A two-helix minibinder for a DUF5615 family PIN-like protein

The binder covers a surface made of a short helical stretch, the neighboring strands and a loop near the C-terminus of the target, a DUF5615 family PIN-like protein from Bacteroidota. Hydrophobic side chains lie in the middle of this patch, with acidic and polar ones around them. Every structure and binding effect described here comes from computation, and none from measurement.

The target sequence, possibly one domain of a larger protein: MKLLFDQNISFRVISKLDTIFHGSGQVKDLGLQNYSDINIWKYAKENNFSIVTFDSDFFDLANLYGHPPKIIWLRTGNRTTQELAELLISKSEVIIDFISNPTNNELACIEIDI

The 68-residue starting design: MTREEAFRLALRAYEGQREIIKALVAMAEENAGDRRLVRDLRREIKRERREARRLYREVRRAKERLNQ

At the start, the binder's first helix runs from target Glu106 to target Asn63 and Leu64. Its second helix crosses target Asp60, Phe59 and Trp73 and continues over Cys109 and Glu111 to the loop at Thr103. Each candidate is made from the running best and compared with it, and every swap is in the binder.

1. The first candidate carries Tyr14Thr, on the first helix, where the tyrosine hydrogen-bonds to target Asn63. The modelled interaction gets weaker, and the starting design remains the running best. No reliable placement emerges for the variant, so its contacts cannot be read. Threonine keeps a hydroxyl but holds it much closer to the backbone, probably too far from the target.

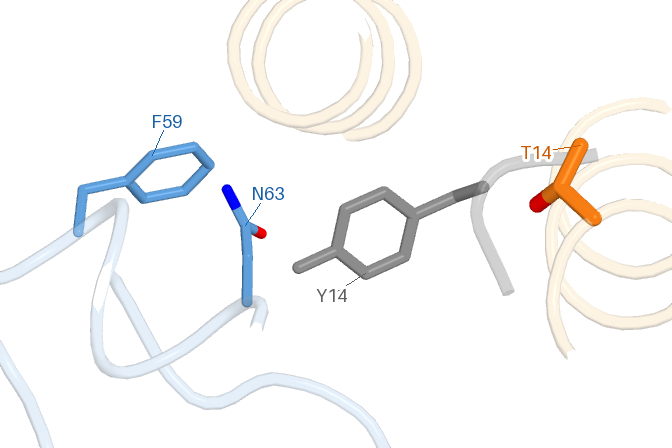
Tyr14Thr near target Phe59 and Asn63, with the variant laid onto the earlier design's pose, the old side chain gray, the new one orange and the target's residues blue. In every panel, a dashed line is a polar contact in that particular model; the text goes by what most predictions agree on, which may be fewer bonds.

2. Arg60Val and Lys63Ser come together, late in the second helix. Arg60 only grazes target Leu107, Cys109 and Ile110, while Lys63 hydrogen-bonds to the backbone of target Thr103. The pair weakens the modelled interaction and is dropped. The binder's position becomes uncertain. Serine is unlikely to reach the loop as lysine does, but valine, a poor helix former, could share the blame.

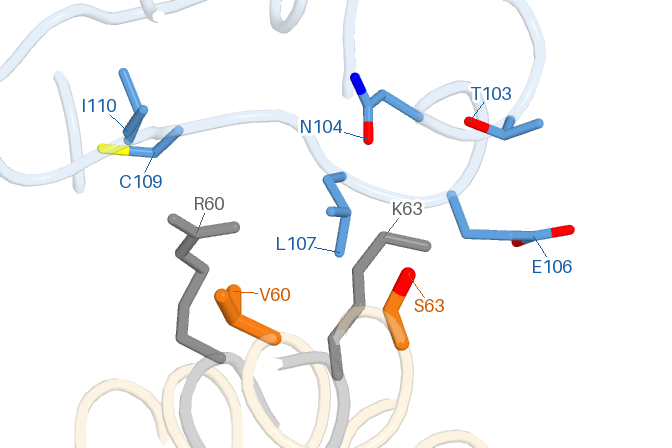
Arg60Val and Lys63Ser beside target Thr103, Leu107, Cys109 and Ile110.

3. Next, Phe7Asn is paired with Lys63Ile. Phe7, early in the first helix, has no steady target contact, and Lys63 has its bond to the target's Thr103 backbone. The modelled interaction is weaker, so neither swap stays. With no dependable structure, the cause is open: isoleucine has no side-chain hydrogen-bond donor, and asparagine replaces a large ring with a small group that favors helices less.

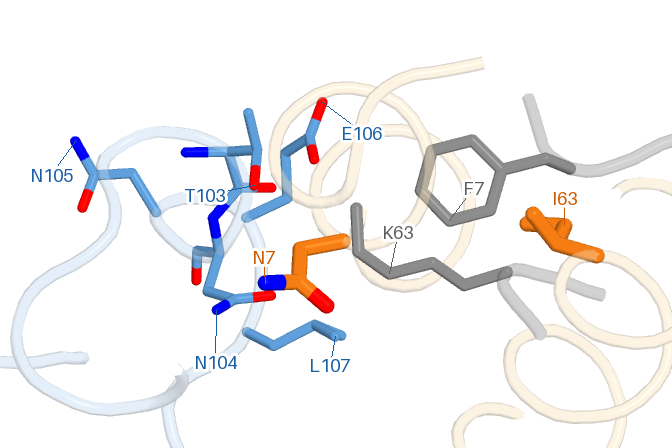
Phe7Asn and Lys63Ile near target Thr103, Glu106 and Leu107, with the variant laid onto the earlier design's pose.

4. Arg60Ala and Lys63Phe replace the arginine that skims the target's strand and the lysine that reaches its loop. This candidate also gives a weaker modelled interaction and is set aside. It has no clear binding mode. Alanine suits a helix well, so suspicion shifts toward the lost lysine, although the two swaps remain entangled.

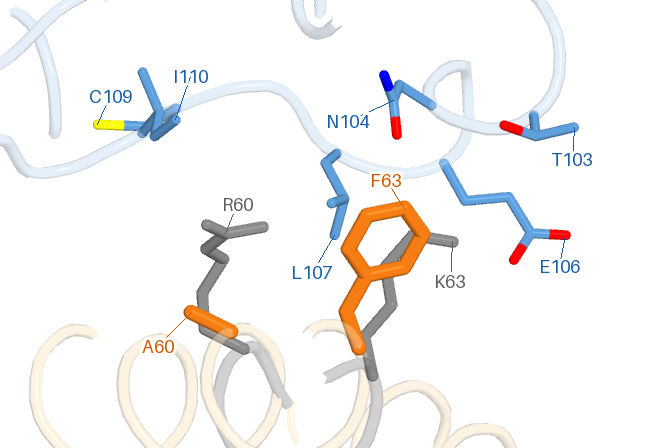
Arg60Ala and Lys63Phe with target Thr103, Leu107, Cys109 and Ile110.

5. Arg49Gln and Lys63Tyr alter separate parts of the second helix. Arg49 rests against target Asp60, and Lys63 bonds to the target backbone at Thr103. Again the modelled interaction weakens, leaving the running best unchanged. The variant cannot be placed with confidence. Both new residues can donate hydrogen bonds, but both give up a positive charge facing an acidic surface, which may be the cost.

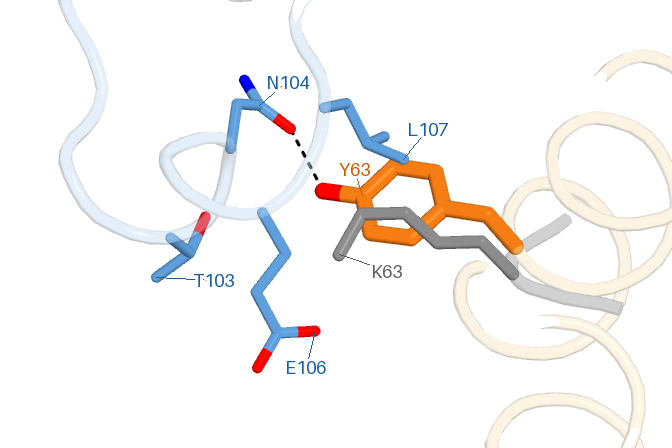
Lys63Tyr by target Thr103, Asn104, Glu106 and Leu107.

6. Phe7Lys is tried alone, replacing a ring that makes no lasting contact with the target. The result is a weaker modelled interaction, and the swap is discarded. A lysine near target Glu106 looks reasonable on charge alone, yet no settled complex appears. The contacts do not explain this; perhaps the ring supports the binder's own structure or shields the edge of the interface.

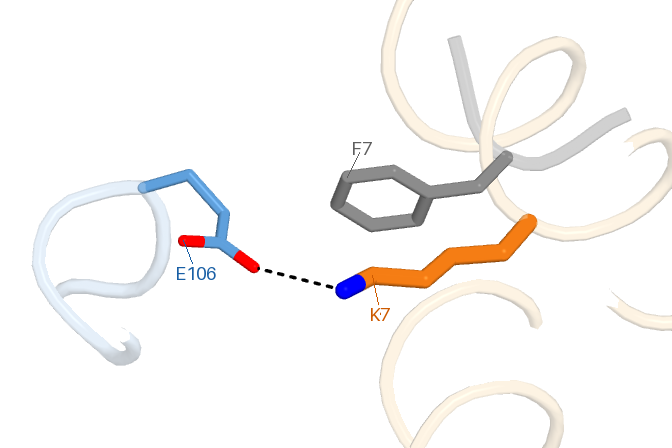
Phe7Lys next to target Glu106.

7. Tyr14Arg and Arg18Asn change successive turns of the first helix. Tyr14 hydrogen-bonds to target Asn63, and Arg18 lies against that residue and bonds to its backbone. The modelled interaction stays about the same, and the running best is retained. Arg14 now bonds to the backbone of target Glu106, while Asn18 keeps the Asn63 backbone bond and touches target Leu64. Elsewhere, binder Ile21 meets Leu64, binder Tyr56 meets Asn63, and binder Ala52 forms a backbone hydrogen bond with Asn63. Binder Arg8 loses its salt bridge to Glu106, and binder Val25 leaves Leu64. The gains and losses seem to cancel.

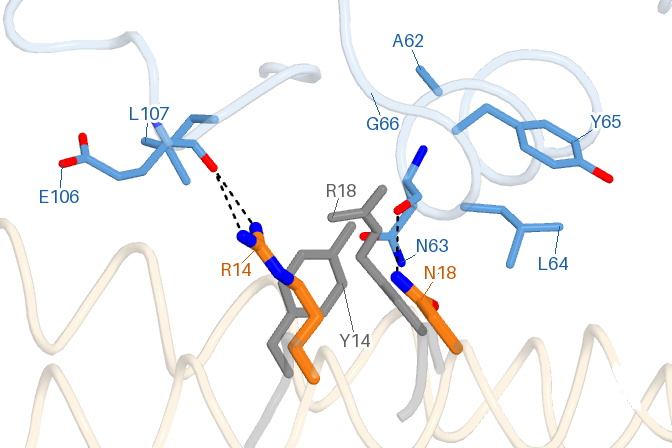
Tyr14Arg and Arg18Asn among target Asn63, Leu64, Glu106 and Leu107.

8. Tyr14Ser puts a small hydroxyl side chain in place of the tyrosine that bonds to target Asn63. The modelled interaction comes out weaker, and the tyrosine stays. As with threonine, the prediction finds no firm placement. Since the long arginine is tolerated, at least alongside Asn18, reach probably matters more here than a hydroxyl as such.

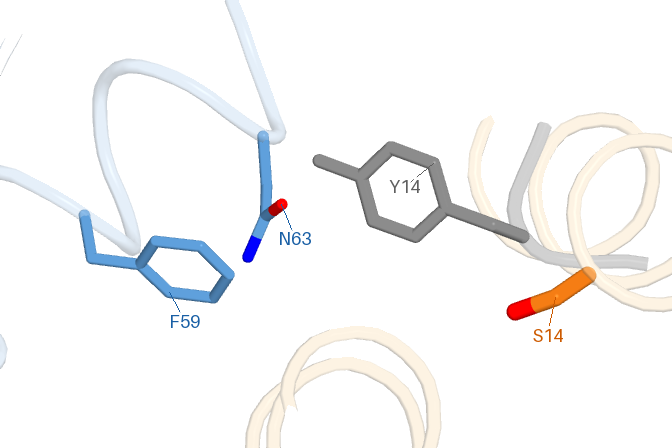
Tyr14Ser near target Phe59 and Asn63, with the variant laid onto the earlier design's pose.

9. Phe7Tyr adds a hydroxyl to the ring at position 7, which has no regular partner on the target. The modelled interaction gets much stronger, and this candidate becomes the running best. Tyr7 hydrogen-bonds to target Glu106, and farther away binder Arg49 gains a salt bridge to target Asp60. Unlike asparagine or lysine, tyrosine preserves the ring, and the likely advantage is a donor held rigidly within reach of the carboxylate.

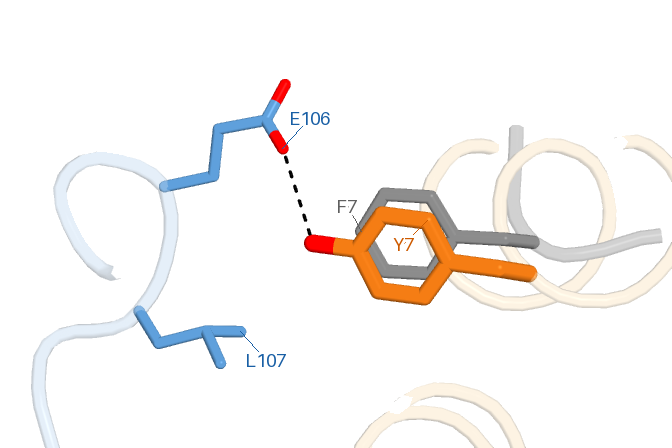
Phe7Tyr with target Glu106 and Leu107.

10. Arg57Tyr changes a second-helix residue with mixed surroundings: the arginine leans on target Glu111 and forms a salt bridge with it, but also sits close to the like charge of target Arg75. The modelled interaction becomes far weaker, so Arg57 is kept. Tyr57 still touches Glu111 and hydrogen-bonds to it, and binder Val59 picks up target Leu107. Apparently the salt bridge is worth more than these contacts and the relief from repulsion combined.

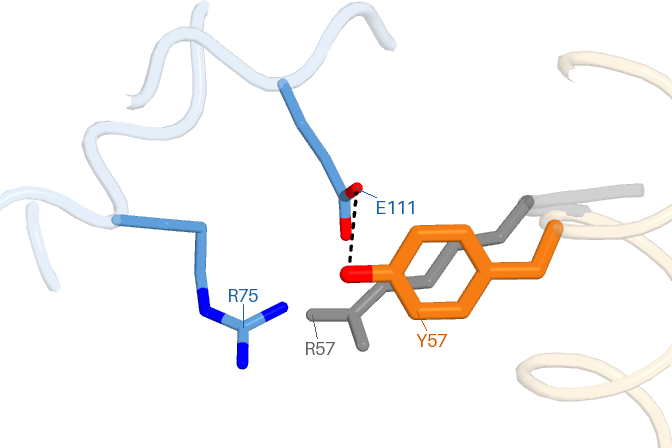
Arg57Tyr alongside target Arg75 and Glu111.

11. Arg18Gln, on its own, replaces the arginine that lies along target Asn63 and bonds to its backbone. A large drop in the modelled interaction follows, and the swap is rejected. No trustworthy complex is obtained. Length or charge alone is an incomplete explanation, because the shorter, neutral asparagine holds that bond in candidate 7. Arg14 may compensate there, but that is a guess.

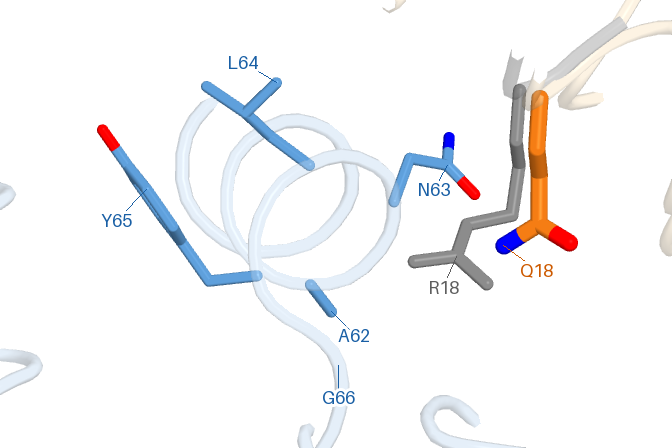
Arg18Gln near target Ala62, Asn63, Leu64 and Gly66.

12. Leu11Ala trims a first-helix side chain that sits against target Glu106. The modelled interaction is much weaker, and the running best stands. The binder no longer has a well-defined position. A glutamate has a nonpolar stem as well as a charged tip, and leucine probably covers that stem in a way that alanine cannot.

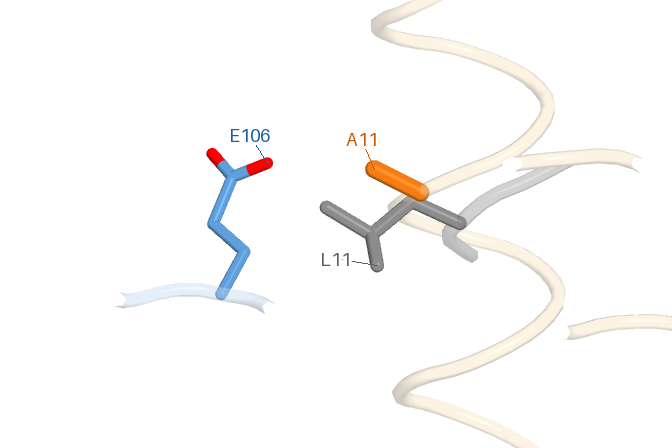
Leu11Ala beside target Glu106.

13. Ala52Phe and Arg57Leu both bring hydrophobic side chains to the second helix. Ala52 just brushes target Phe59 and Asn63, and Arg57 has its salt bridge to target Glu111. Together they weaken the modelled interaction sharply, and neither is carried forward. The docking is too uncertain to inspect. Losing the arginine's charge may be enough, as candidate 10 suggests, and a ring at position 52 could also crowd the target's helix.

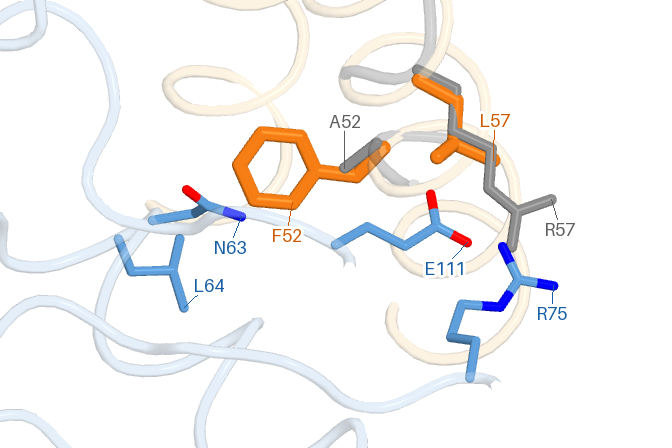
Ala52Phe and Arg57Leu with target Asn63, Leu64, Arg75 and Glu111.

14. Lys63Ala is made without a companion swap. In the running best, this lysine bonds to the backbone of target Thr103 and also lies against target Leu107. The modelled interaction gets far weaker, and the lysine is retained. Ala63 has no stable contact with the target, and a new touch between binder Val59 and Leu107 does not make up for it. Lysine seems to supply both a nonpolar stem and a charged donor, and its loss could account for candidates 2 through 5.

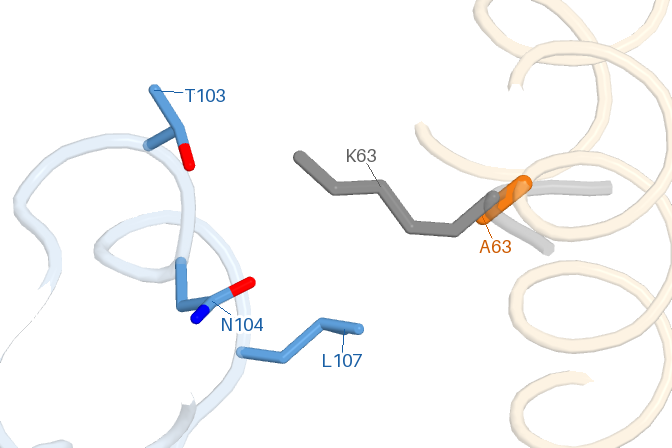
Lys63Ala by target Thr103, Asn104 and Leu107.

15. Arg49Ala is combined with Arg60Lys. Arg49 now rests on target Asp60 and forms a salt bridge with it, whereas Arg60 lightly skims target Leu107 and the strand from Cys109 to Glu111. The modelled interaction falls off steeply, so both arginines stay. The variant has no convincing placement. Removing the Asp60 contact is the more obvious suspect, since lysine preserves the charge at position 60, but neither swap is tested alone.

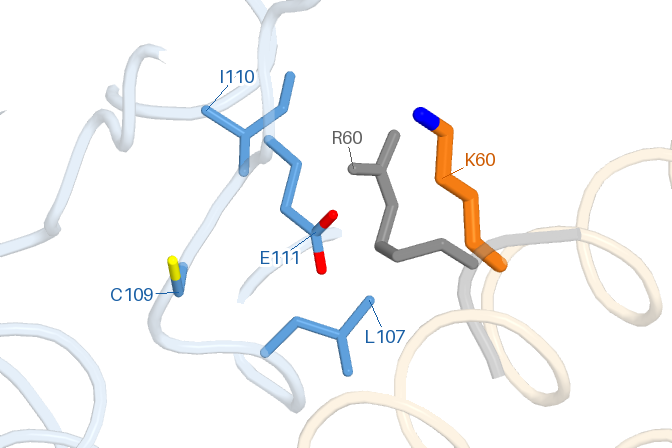
Arg60Lys near target Leu107, Cys109, Ile110 and Glu111.

16. Leu11Phe and Lys22Ile both lie on the first helix, where Leu11 contacts target Glu106 and Lys22 contacts target Leu64. The modelled interaction gets stronger, and both swaps join Tyr7 in the running best. Phe11 covers target Leu107 as well as Glu106, and Ile22 keeps the Leu64 contact with a fully nonpolar side chain. The gain comes even though binder Arg49 loses its salt bridge to target Asp60. Better hydrophobic burial is the likely reason, and it fits the alanine result at position 11, but the credit cannot be divided.

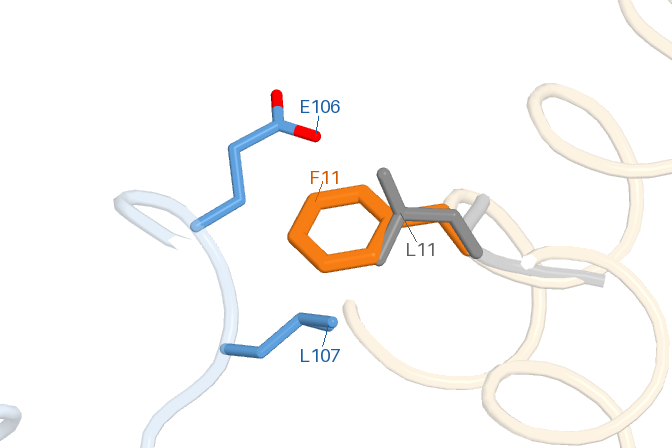
Leu11Phe with target Glu106 and Leu107.

17. Tyr56Phe and Arg60Gln face the target's strand. Tyr56 lies against target Phe59, Leu107 and Cys109 and bonds to the Cys109 backbone, while Arg60 makes only glancing contact. The pair strengthens the modelled interaction and enters the running best. Phe56 gives up the hydrogen bond and Leu107, settling against target Phe59, Cys109 and Glu111. Gln60 lies against Glu111 and bonds to its backbone. Binder Tyr14 also gains contact with target Phe59, and binder Lys63 trades its Thr103 bond for one to target Asn104. Plausibly the glutamine takes over bonding to the strand while the ring sits in nonpolar surroundings, though neither swap is isolated.

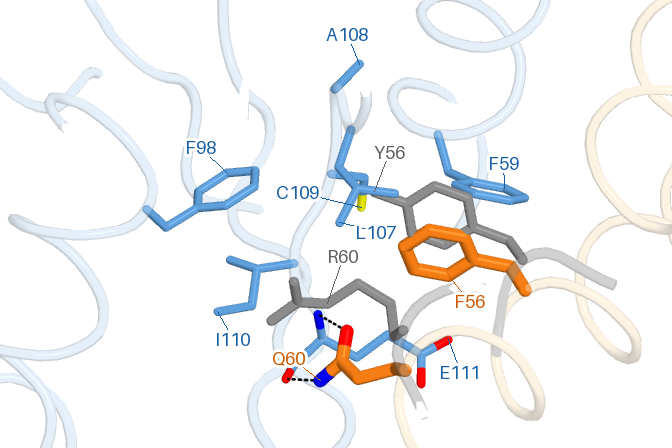
Tyr56Phe and Arg60Gln among target Phe59, Leu107, Cys109 and Glu111.

The best design overall is candidate 17, which carries Phe7Tyr, Leu11Phe, Lys22Ile, Tyr56Phe and Arg60Gln. Its modelled interaction is much stronger than that of the starting design, and its interface is predicted with confidence.

Its sequence: MTREEAYRLAFRAYEGQREIIIALVAMAEENAGDRRLVRDLRREIKRERREARRLFREVQRAKERLNQ

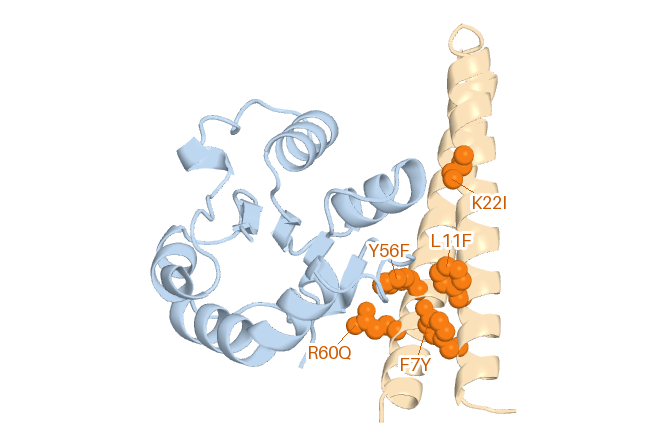
The whole final complex, with the target pale blue, the binder pale orange and the side chains that differ from the start as orange spheres.

For this target, the predictions favor substantial aromatic and hydrophobic side chains bordered by long polar ones. On the binder's first helix, target Glu106 is met by a ring with a donor at position 7, a bulky nonpolar residue at 11 that also reaches Leu107, and the charge of Arg8. Target Asn63 is best served by Tyr14 and Arg18, and target Leu64 by nonpolar residues at 22 and 25.

On the second helix, the predictions favor Phe56 over target Phe59 and Cys109, together with an amide at 60 for the Glu111 backbone. Arg57 pairs with target Glu111 and Asp113, Arg49 stays beside target Asp60, and Lys63 reaches the target's loop. Binder Arg53, never varied, forms a salt bridge with Asp60, hydrogen-bonds to target Ser56 and lies against target Phe59 and Trp73. The changes to avoid, on these predictions, are small side chains at binder positions 11 and 14, loss of the ring at 7, glutamine at 18, and removal of the positive charge at 57, at 63 or, less certainly, at 49.